A lone phenylalanine sits on a helix in the middle of our site, with an isoleucine beside it and a methionine and several basic residues nearby. It belongs to a bacteriocin immunity protein from Lactiplantibacillus, and our binder is an antibody Fv.

Here is the target: MFLKSKRPAILNQVGDLVQNSTISPAERQLLLAAQKGLASGHYDEQVAQQLKRQLSVLAMNRHLTPAMTSFFIELSRQYLGYGQRGMVSLW

And here is the starting design: VH: QVQLPESGPRLVKPSETLSLTCSVSGESITSEVNYWTWIRQHPGKGLEWIGNIYHSGTTQYSPSLKTRLTISIDTSKNQFYLRLNSATAADTAVYYCARKTLTLDSSGRAAYIIDVWGQGTTVTVSS VL: DIVMTQSPLSLPVTPGEPASISCRSSQSVGDSGGYSYLDWYLQKPGQSPQLLIYLVSNRASGVPDRFSGSGSGTYFTLKISRVEAEDVGVYYCMQDYQQLETFGQGTKVEIK

The two are predicted to dock like this:
Amino acid sequence: MFLKSKRPAILNQVGDLVQNSTISPAERQLLLAAQKGLASGHYDEQVAQQLKRQLSVLAMNRHLTPAMTSFFIELSRQYLGYGQRGMVSLW
Amino acid sequence: QVQLPESGPRLVKPSETLSLTCSVSGESITSEVNYWTWIRQHPGKGLEWIGNIYHSGTTQYSPSLKTRLTISIDTSKNQFYLRLNSATAADTAVYYCARKTLTLDSSGRAAYIIDVWGQGTTVTVSS
Amino acid sequence: DIVMTQSPLSLPVTPGEPASISCRSSQSVGDSGGYSYLDWYLQKPGQSPQLLIYLVSNRASGVPDRFSGSGSGTYFTLKISRVEAEDVGVYYCMQDYQQLETFGQGTKVEIK
């Protein structure tokens, strides 16, 4: 059903999360880099993929805060990390 | 619905390699919030964790099995695999693959849980 | 290696009565923030295991509220307020501290 969205709605939340007082300095730095990438016109898919990779390391080490855990889960749901150009798998 | 059928030979001779496949359906094996898990259950005994693999190939292994153990993943086939070298009778068990996924508790704390399990396959190591 | 020890190993029950299972770890399964990485699983006869409780006290989706978990440090308890016939099976605690998982030996709950 959902082969649309050039920018998943979740990426629109990066700016708000950067200002969230409950996230860690490490999390904030990742969000700032993503925000800069989005503002610089980098492809949303590339920014999302990099952010997911970085957040997965924090998740594995149990270093994600609640707000960022919620964000990571939804980012991963809205962006499947499959390297296929332009083809969204719906399975 | 996510399903995780296990497959592979049910009889393995001692000293040979025990090899199993888990075929993931209903979800991409590349989801960043999931680890893919092997767990076994010895006859008349309890559950024993074997190891996890992430879609990148990163693994976590049980220390007791680590020297004989390889878990691998093929994202193009949506499958992950168990190889246990130098099998002995002590490796006779029901083998499960499972999904370890990220969730939140009621207070917002992050947790990994094993929420989907395969049906299990019995492997016997015997002459 | 963190060893998880359950008690009792066999628990015959009468339907309608409460049941309690304890789980003790050989060392803390929590971080300094008071979190304990302790889950409970149920394996009903002929089935694969299923998650009941995670992070000590959180019921998984679809788990009835007659199941509750508690504990901290090295001692944890699963309680069933009123056992039903469908609750028979083997209950396992599991720790996931530092990404090295270990299960308890299991508690078989059966109707006496």

All our structures and binding outcomes are computational predictions from modelled interfaces, not measurements. HC and LC mark the antibody's heavy and light chains, each numbered sequentially, and unmarked residues are the target's.

That phenylalanine is Phe72, and HC Glu32, Val33 and Leu102 all lean on it. Along the target, Met60 meets HC Tyr35 and LC Gln99, while Arg62 meets LC Tyr37 and Asp96. Each mutant is built on the best design so far, the incumbent, and compared with it.

We begin with HC G108V, which leaves the ranking about level. This CDR-H3 glycine only grazes Pro66, and valine does no more, so the added carbons find little to bury.

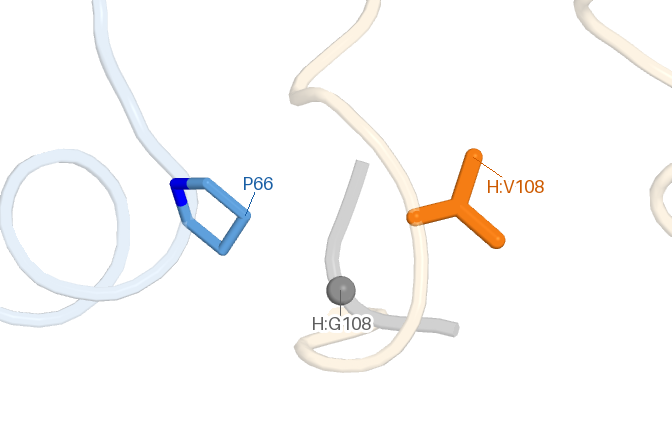
HC G108V beside Pro66, with the old side chain gray, the new one orange and the target's residues blue. In every panel, a dashed line is a polar contact in that particular model; the text follows the consensus of the predictions, so the two can differ.

HC L104F is far less likely to bind, by the model. The leucine rests on Thr69 and Ser70, whereas the mutant cannot be placed reliably. Perhaps a rigid ring fits this helical surface poorly.

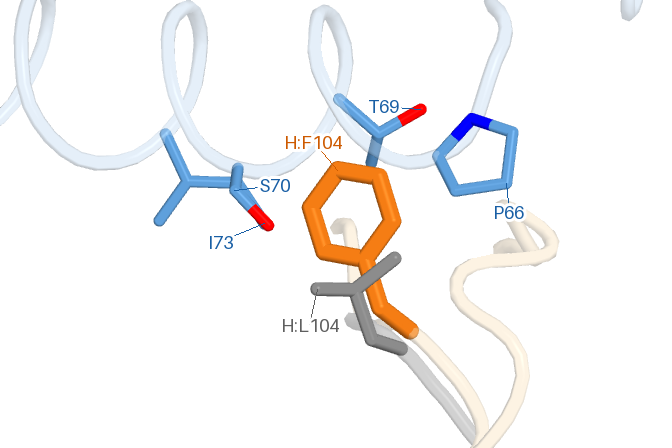
HC L104F laid onto the earlier design's pose, with Pro66, Thr69, Ser70 and Ile73.

HC S31N with LC E101I gives a predicted gain and becomes the incumbent. In CDR-H1, the serine has no lasting contact, but the longer asparagine reaches Leu80. LC position 101 engages nothing before or after, and HC Leu102 slips off Ile73. The new contact may help, but we cannot divide the credit between the mutations.

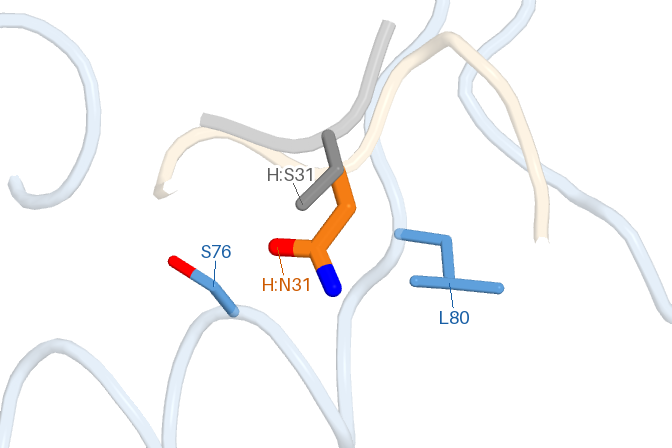
HC S31N with Ser76 and Leu80.

With HC T30H, the prediction hardly moves. Threonine already packs on Gly81 and hydrogen-bonds to its backbone. Histidine bonds to Gly81 through its own backbone and adds packing and a hydrogen bond at Tyr82, while HC Leu102 regains Ile73. More contacts need not mean a better design.

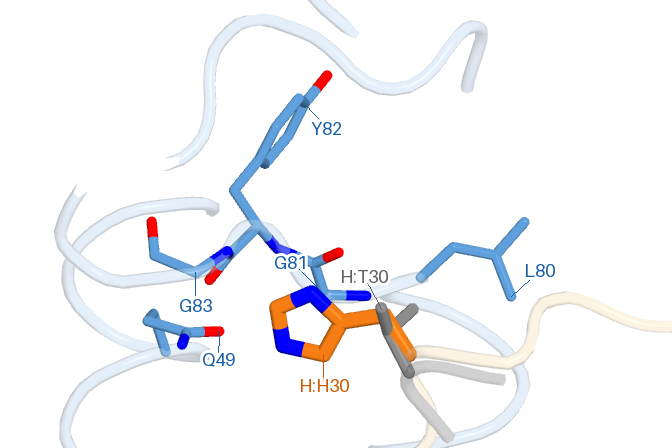
HC T30H near Leu80, Gly81, Tyr82 and Gly83.

HC G108K ranks about the same as the incumbent. Lysine, like glycine and valine, merely brushes Pro66, which suggests a tolerant position at the rim.

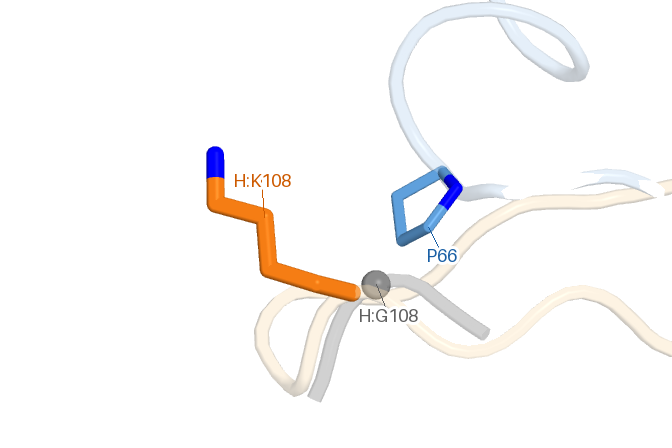
HC G108K beside Pro66.

For HC Y112E, we get a predicted loss. This CDR-H3 tyrosine packs on Ala59, and glutamate trades that for a salt bridge with Arg62. An ion pair, which must compete with water, apparently cannot replace the ring's coverage.

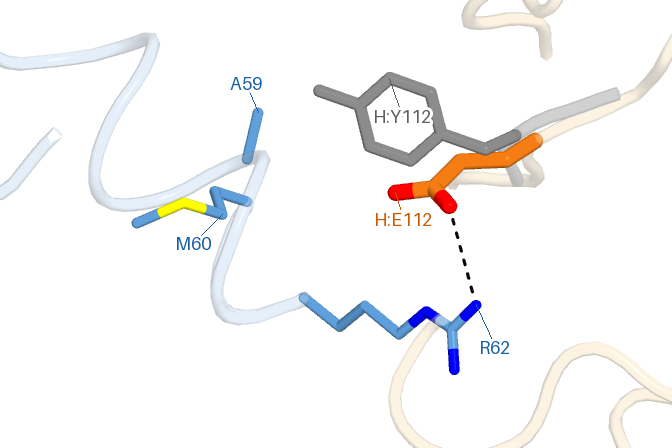
HC Y112E with Ala59, Met60 and Arg62.

HC G108L with LC Y37R ranks far worse. We start with a light touch on Pro66 and a CDR-L1 tyrosine against Arg62, and end with no dependable pose. Placing arginine beside arginine is the natural suspect, since HC position 108 accepts other substitutions, but neither mutation is tested alone.

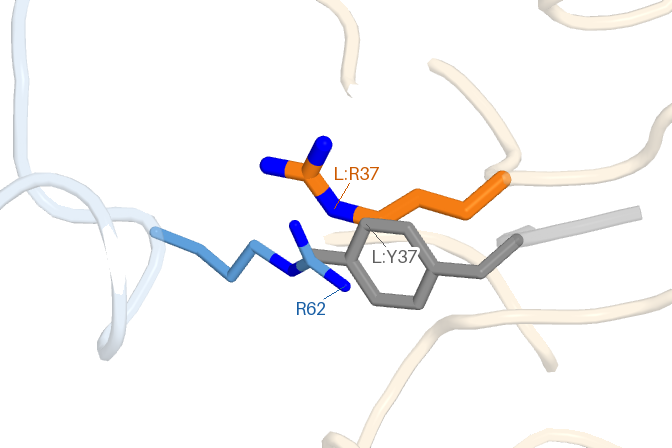
LC Y37R beside Arg62.

HC T30V/E32M brings no appreciable predicted change. Valine gives up threonine's hold on Gly81 and just grazes Leu80. Methionine loses glutamate's salt bridge to Lys52 and hydrogen bond to Gly81, but still packs on Lys52 and Phe72 and adds Arg53. Packing may be compensating for the polar bonds.

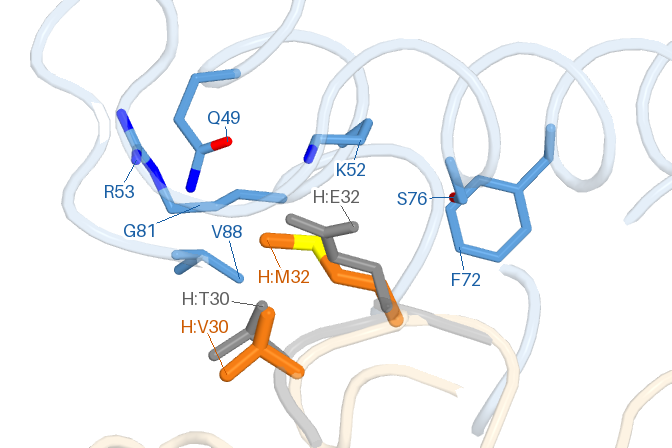
HC T30V/E32M with surrounding residues including Lys52, Arg53, Phe72 and Gly81.

LC D96Q is about as likely to bind as the incumbent, by the model. In CDR-L3, the salt bridge to Arg62 goes, the backbone hydrogen bond to it stays, and elsewhere HC Leu102 recovers Ile73. The charge here seems dispensable.

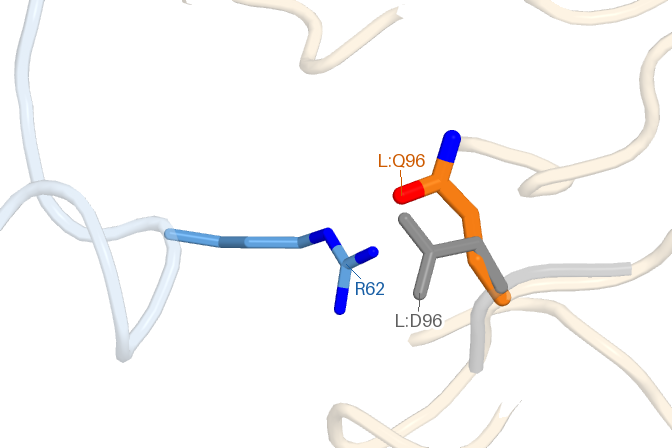
LC D96Q beside Arg62.

HC Y54H produces a large predicted gain and takes over as incumbent. Either ring at this CDR-H2 position only skims Ser56. The differences appear in CDR-H1, where HC Glu32 now packs on and hydrogen-bonds to Ser56, and HC Asn31 reaches Ser76. Plausibly, the smaller ring lets the neighbouring loop settle closer.

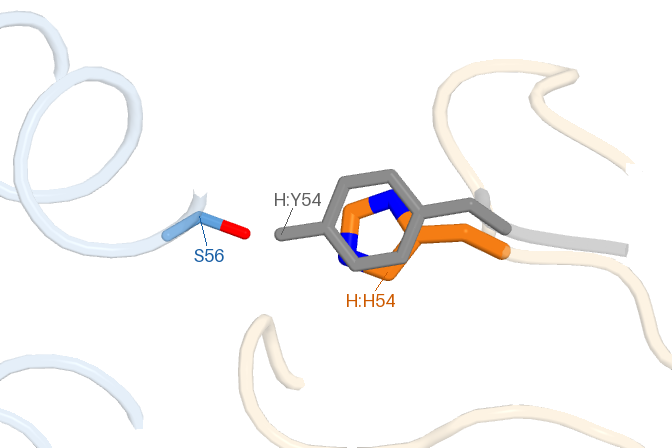
HC Y54H beside Ser56.

On this new background, HC L104F ranks far worse. This time we have a pose, in which phenylalanine keeps leucine's contacts with Thr69 and Ser70 and adds Ile73. Those contacts do not explain the loss, though two such results suggest the ring's shape is unsuitable.

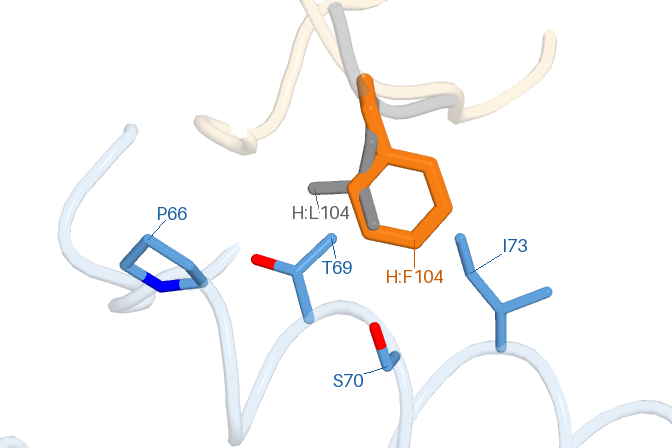
HC L104F with Pro66, Thr69, Ser70 and Ile73.

LC G33N makes no real difference to the ranking. Neither glycine nor asparagine steadily touches the target from this part of CDR-L1, so the new amide has no partner there.

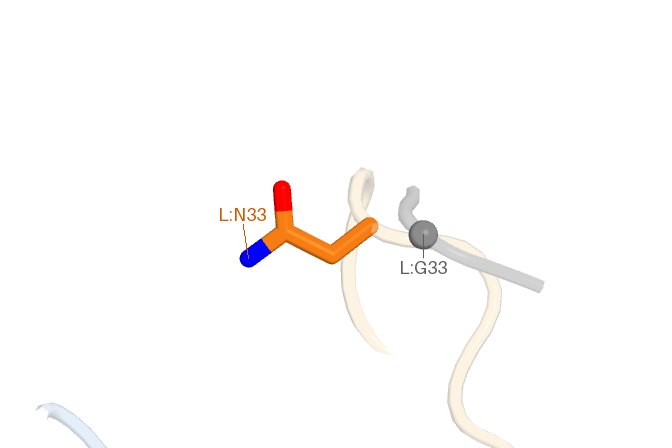
LC G33N, with no target residue close enough to draw.

The model finds HC Y112S less likely to bind. Tyrosine's packing on Ala59 disappears, and little serine makes no lasting contact. Together with the glutamate result, this points to a need for the ring's broad surface.

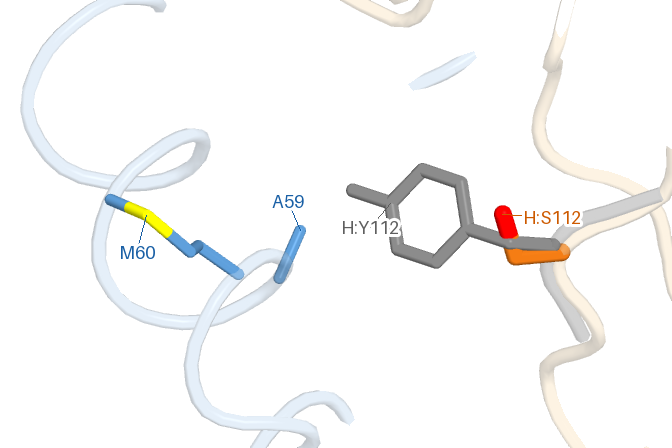
HC Y112S with Ala59 and Met60.

HC R109N ranks better, and we carry it forward. Neither side chain holds on to the target, yet HC Leu104 picks up Pro66 while HC Asn31 loses Ser76. The effect looks indirect: CDR-H3 may sit differently, or shedding a positive charge may suit this basic site.

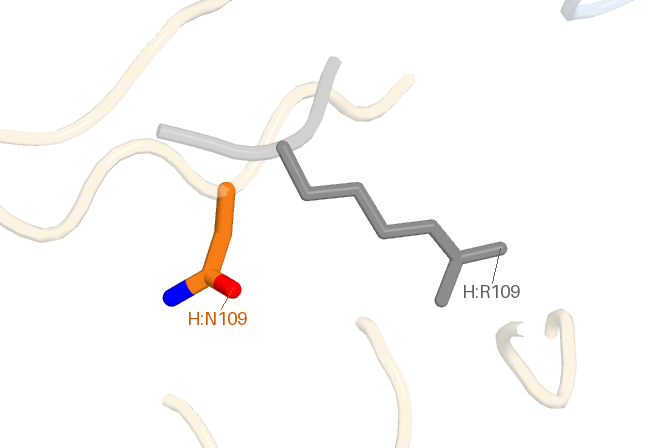
HC R109N, with no target residue close enough to draw.

A large predicted loss follows HC L102T. Leucine spans Thr69, Phe72 and Ile73, whereas the shorter, more polar threonine keeps only Ile73. HC Leu104 also lets go of Pro66 and Ser70, and LC Gln99 stops packing on Met60, although HC Tyr112 gains contacts with Ala59 and Arg62. I infer that this leucine seats the whole loop.

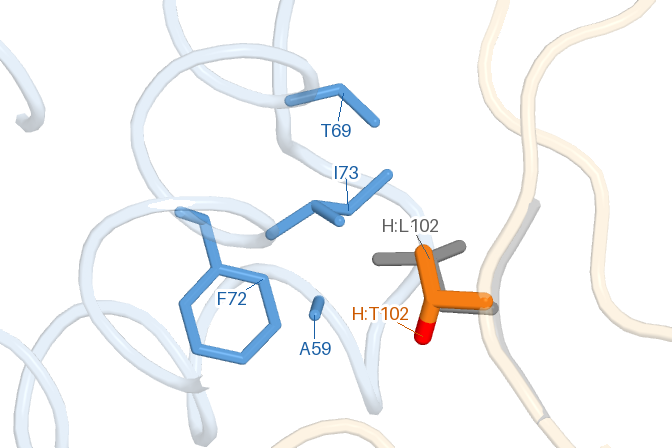
HC L102T with Ala59, Thr69, Phe72 and Ile73.

Next door, HC T103F is a predicted draw. Threonine scarcely reaches Ile73, phenylalanine finds no steady partner, and HC Tyr35 comes off Met60. A hydrophobic ring seems to offer little unless it lands on the target.

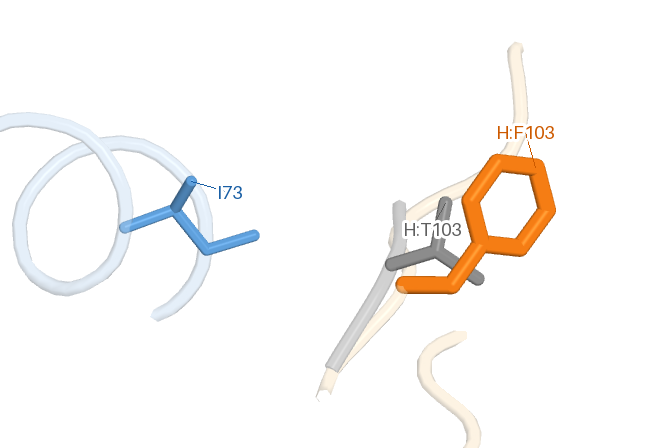
HC T103F near Ile73.

HC L104K/Y112L is much less likely to bind, by the model. Lysine keeps Thr69 and hydrogen-bonds to Ser70, but loses leucine's packing on Pro66 and Ser70. At HC position 112, leucine only brushes Ala59 and Met60, which tyrosine covers. New contacts with Arg53, including a salt bridge from HC Glu32, do not make up the difference. Both positions are sensitive on their own, so either mutation or both could be responsible.

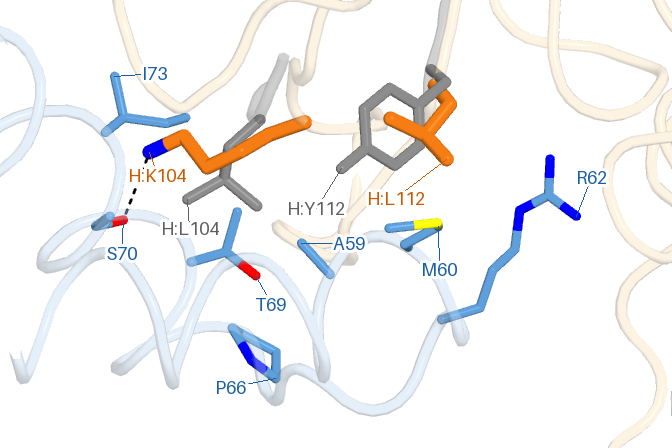
HC L104K/Y112L with Ala59, Met60, Arg62, Pro66, Thr69, Ser70 and Ile73.

The best design overall therefore carries HC S31N/Y54H/R109N and LC E101I. It ranks far better than the start, and its interface is confidently predicted.

Here is its sequence: VH: QVQLPESGPRLVKPSETLSLTCSVSGESITNEVNYWTWIRQHPGKGLEWIGNIHHSGTTQYSPSLKTRLTISIDTSKNQFYLRLNSATAADTAVYYCARKTLTLDSSGNAAYIIDVWGQGTTVTVSS VL: DIVMTQSPLSLPVTPGEPASISCRSSQSVGDSGGYSYLDWYLQKPGQSPQLLIYLVSNRASGVPDRFSGSGSGTYFTLKISRVEAEDVGVYYCMQDYQQLITFGQGTKVEIK

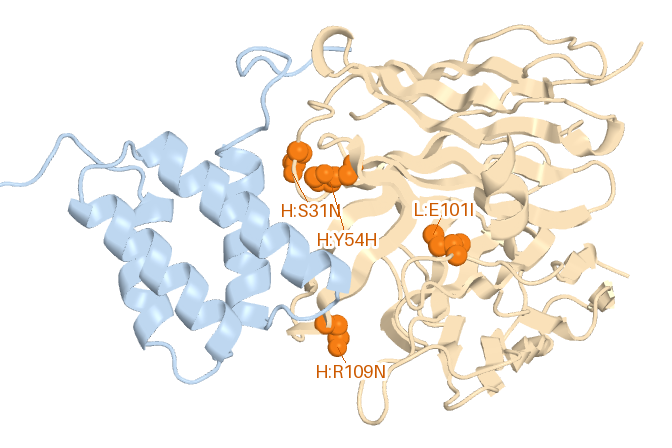
The final complex, with the target pale blue, the binder pale orange and the side chains that differ from the start as orange spheres.

So what does this target want? The predictions favor nonpolar coverage of its helices by CDR-H3: HC Leu102 across Thr69, Phe72 and Ile73, HC Leu104 against Pro66, Thr69 and Ser70, and the ring of HC Tyr112 over Ala59 and Met60. Around that core, they favor histidine over tyrosine at HC 54, asparagine over arginine at HC 109, and asparagine at HC 31 paired with isoleucine at LC 101.

They disfavor threonine at HC 102, phenylalanine at HC 104, and small or acidic replacements at HC 112. More tentatively, they argue for keeping LC Tyr37 against Arg62 and avoiding a positive charge there. Added salt bridges do not recover lost packing in these models, and extra bulk at the rim earns no predicted gain.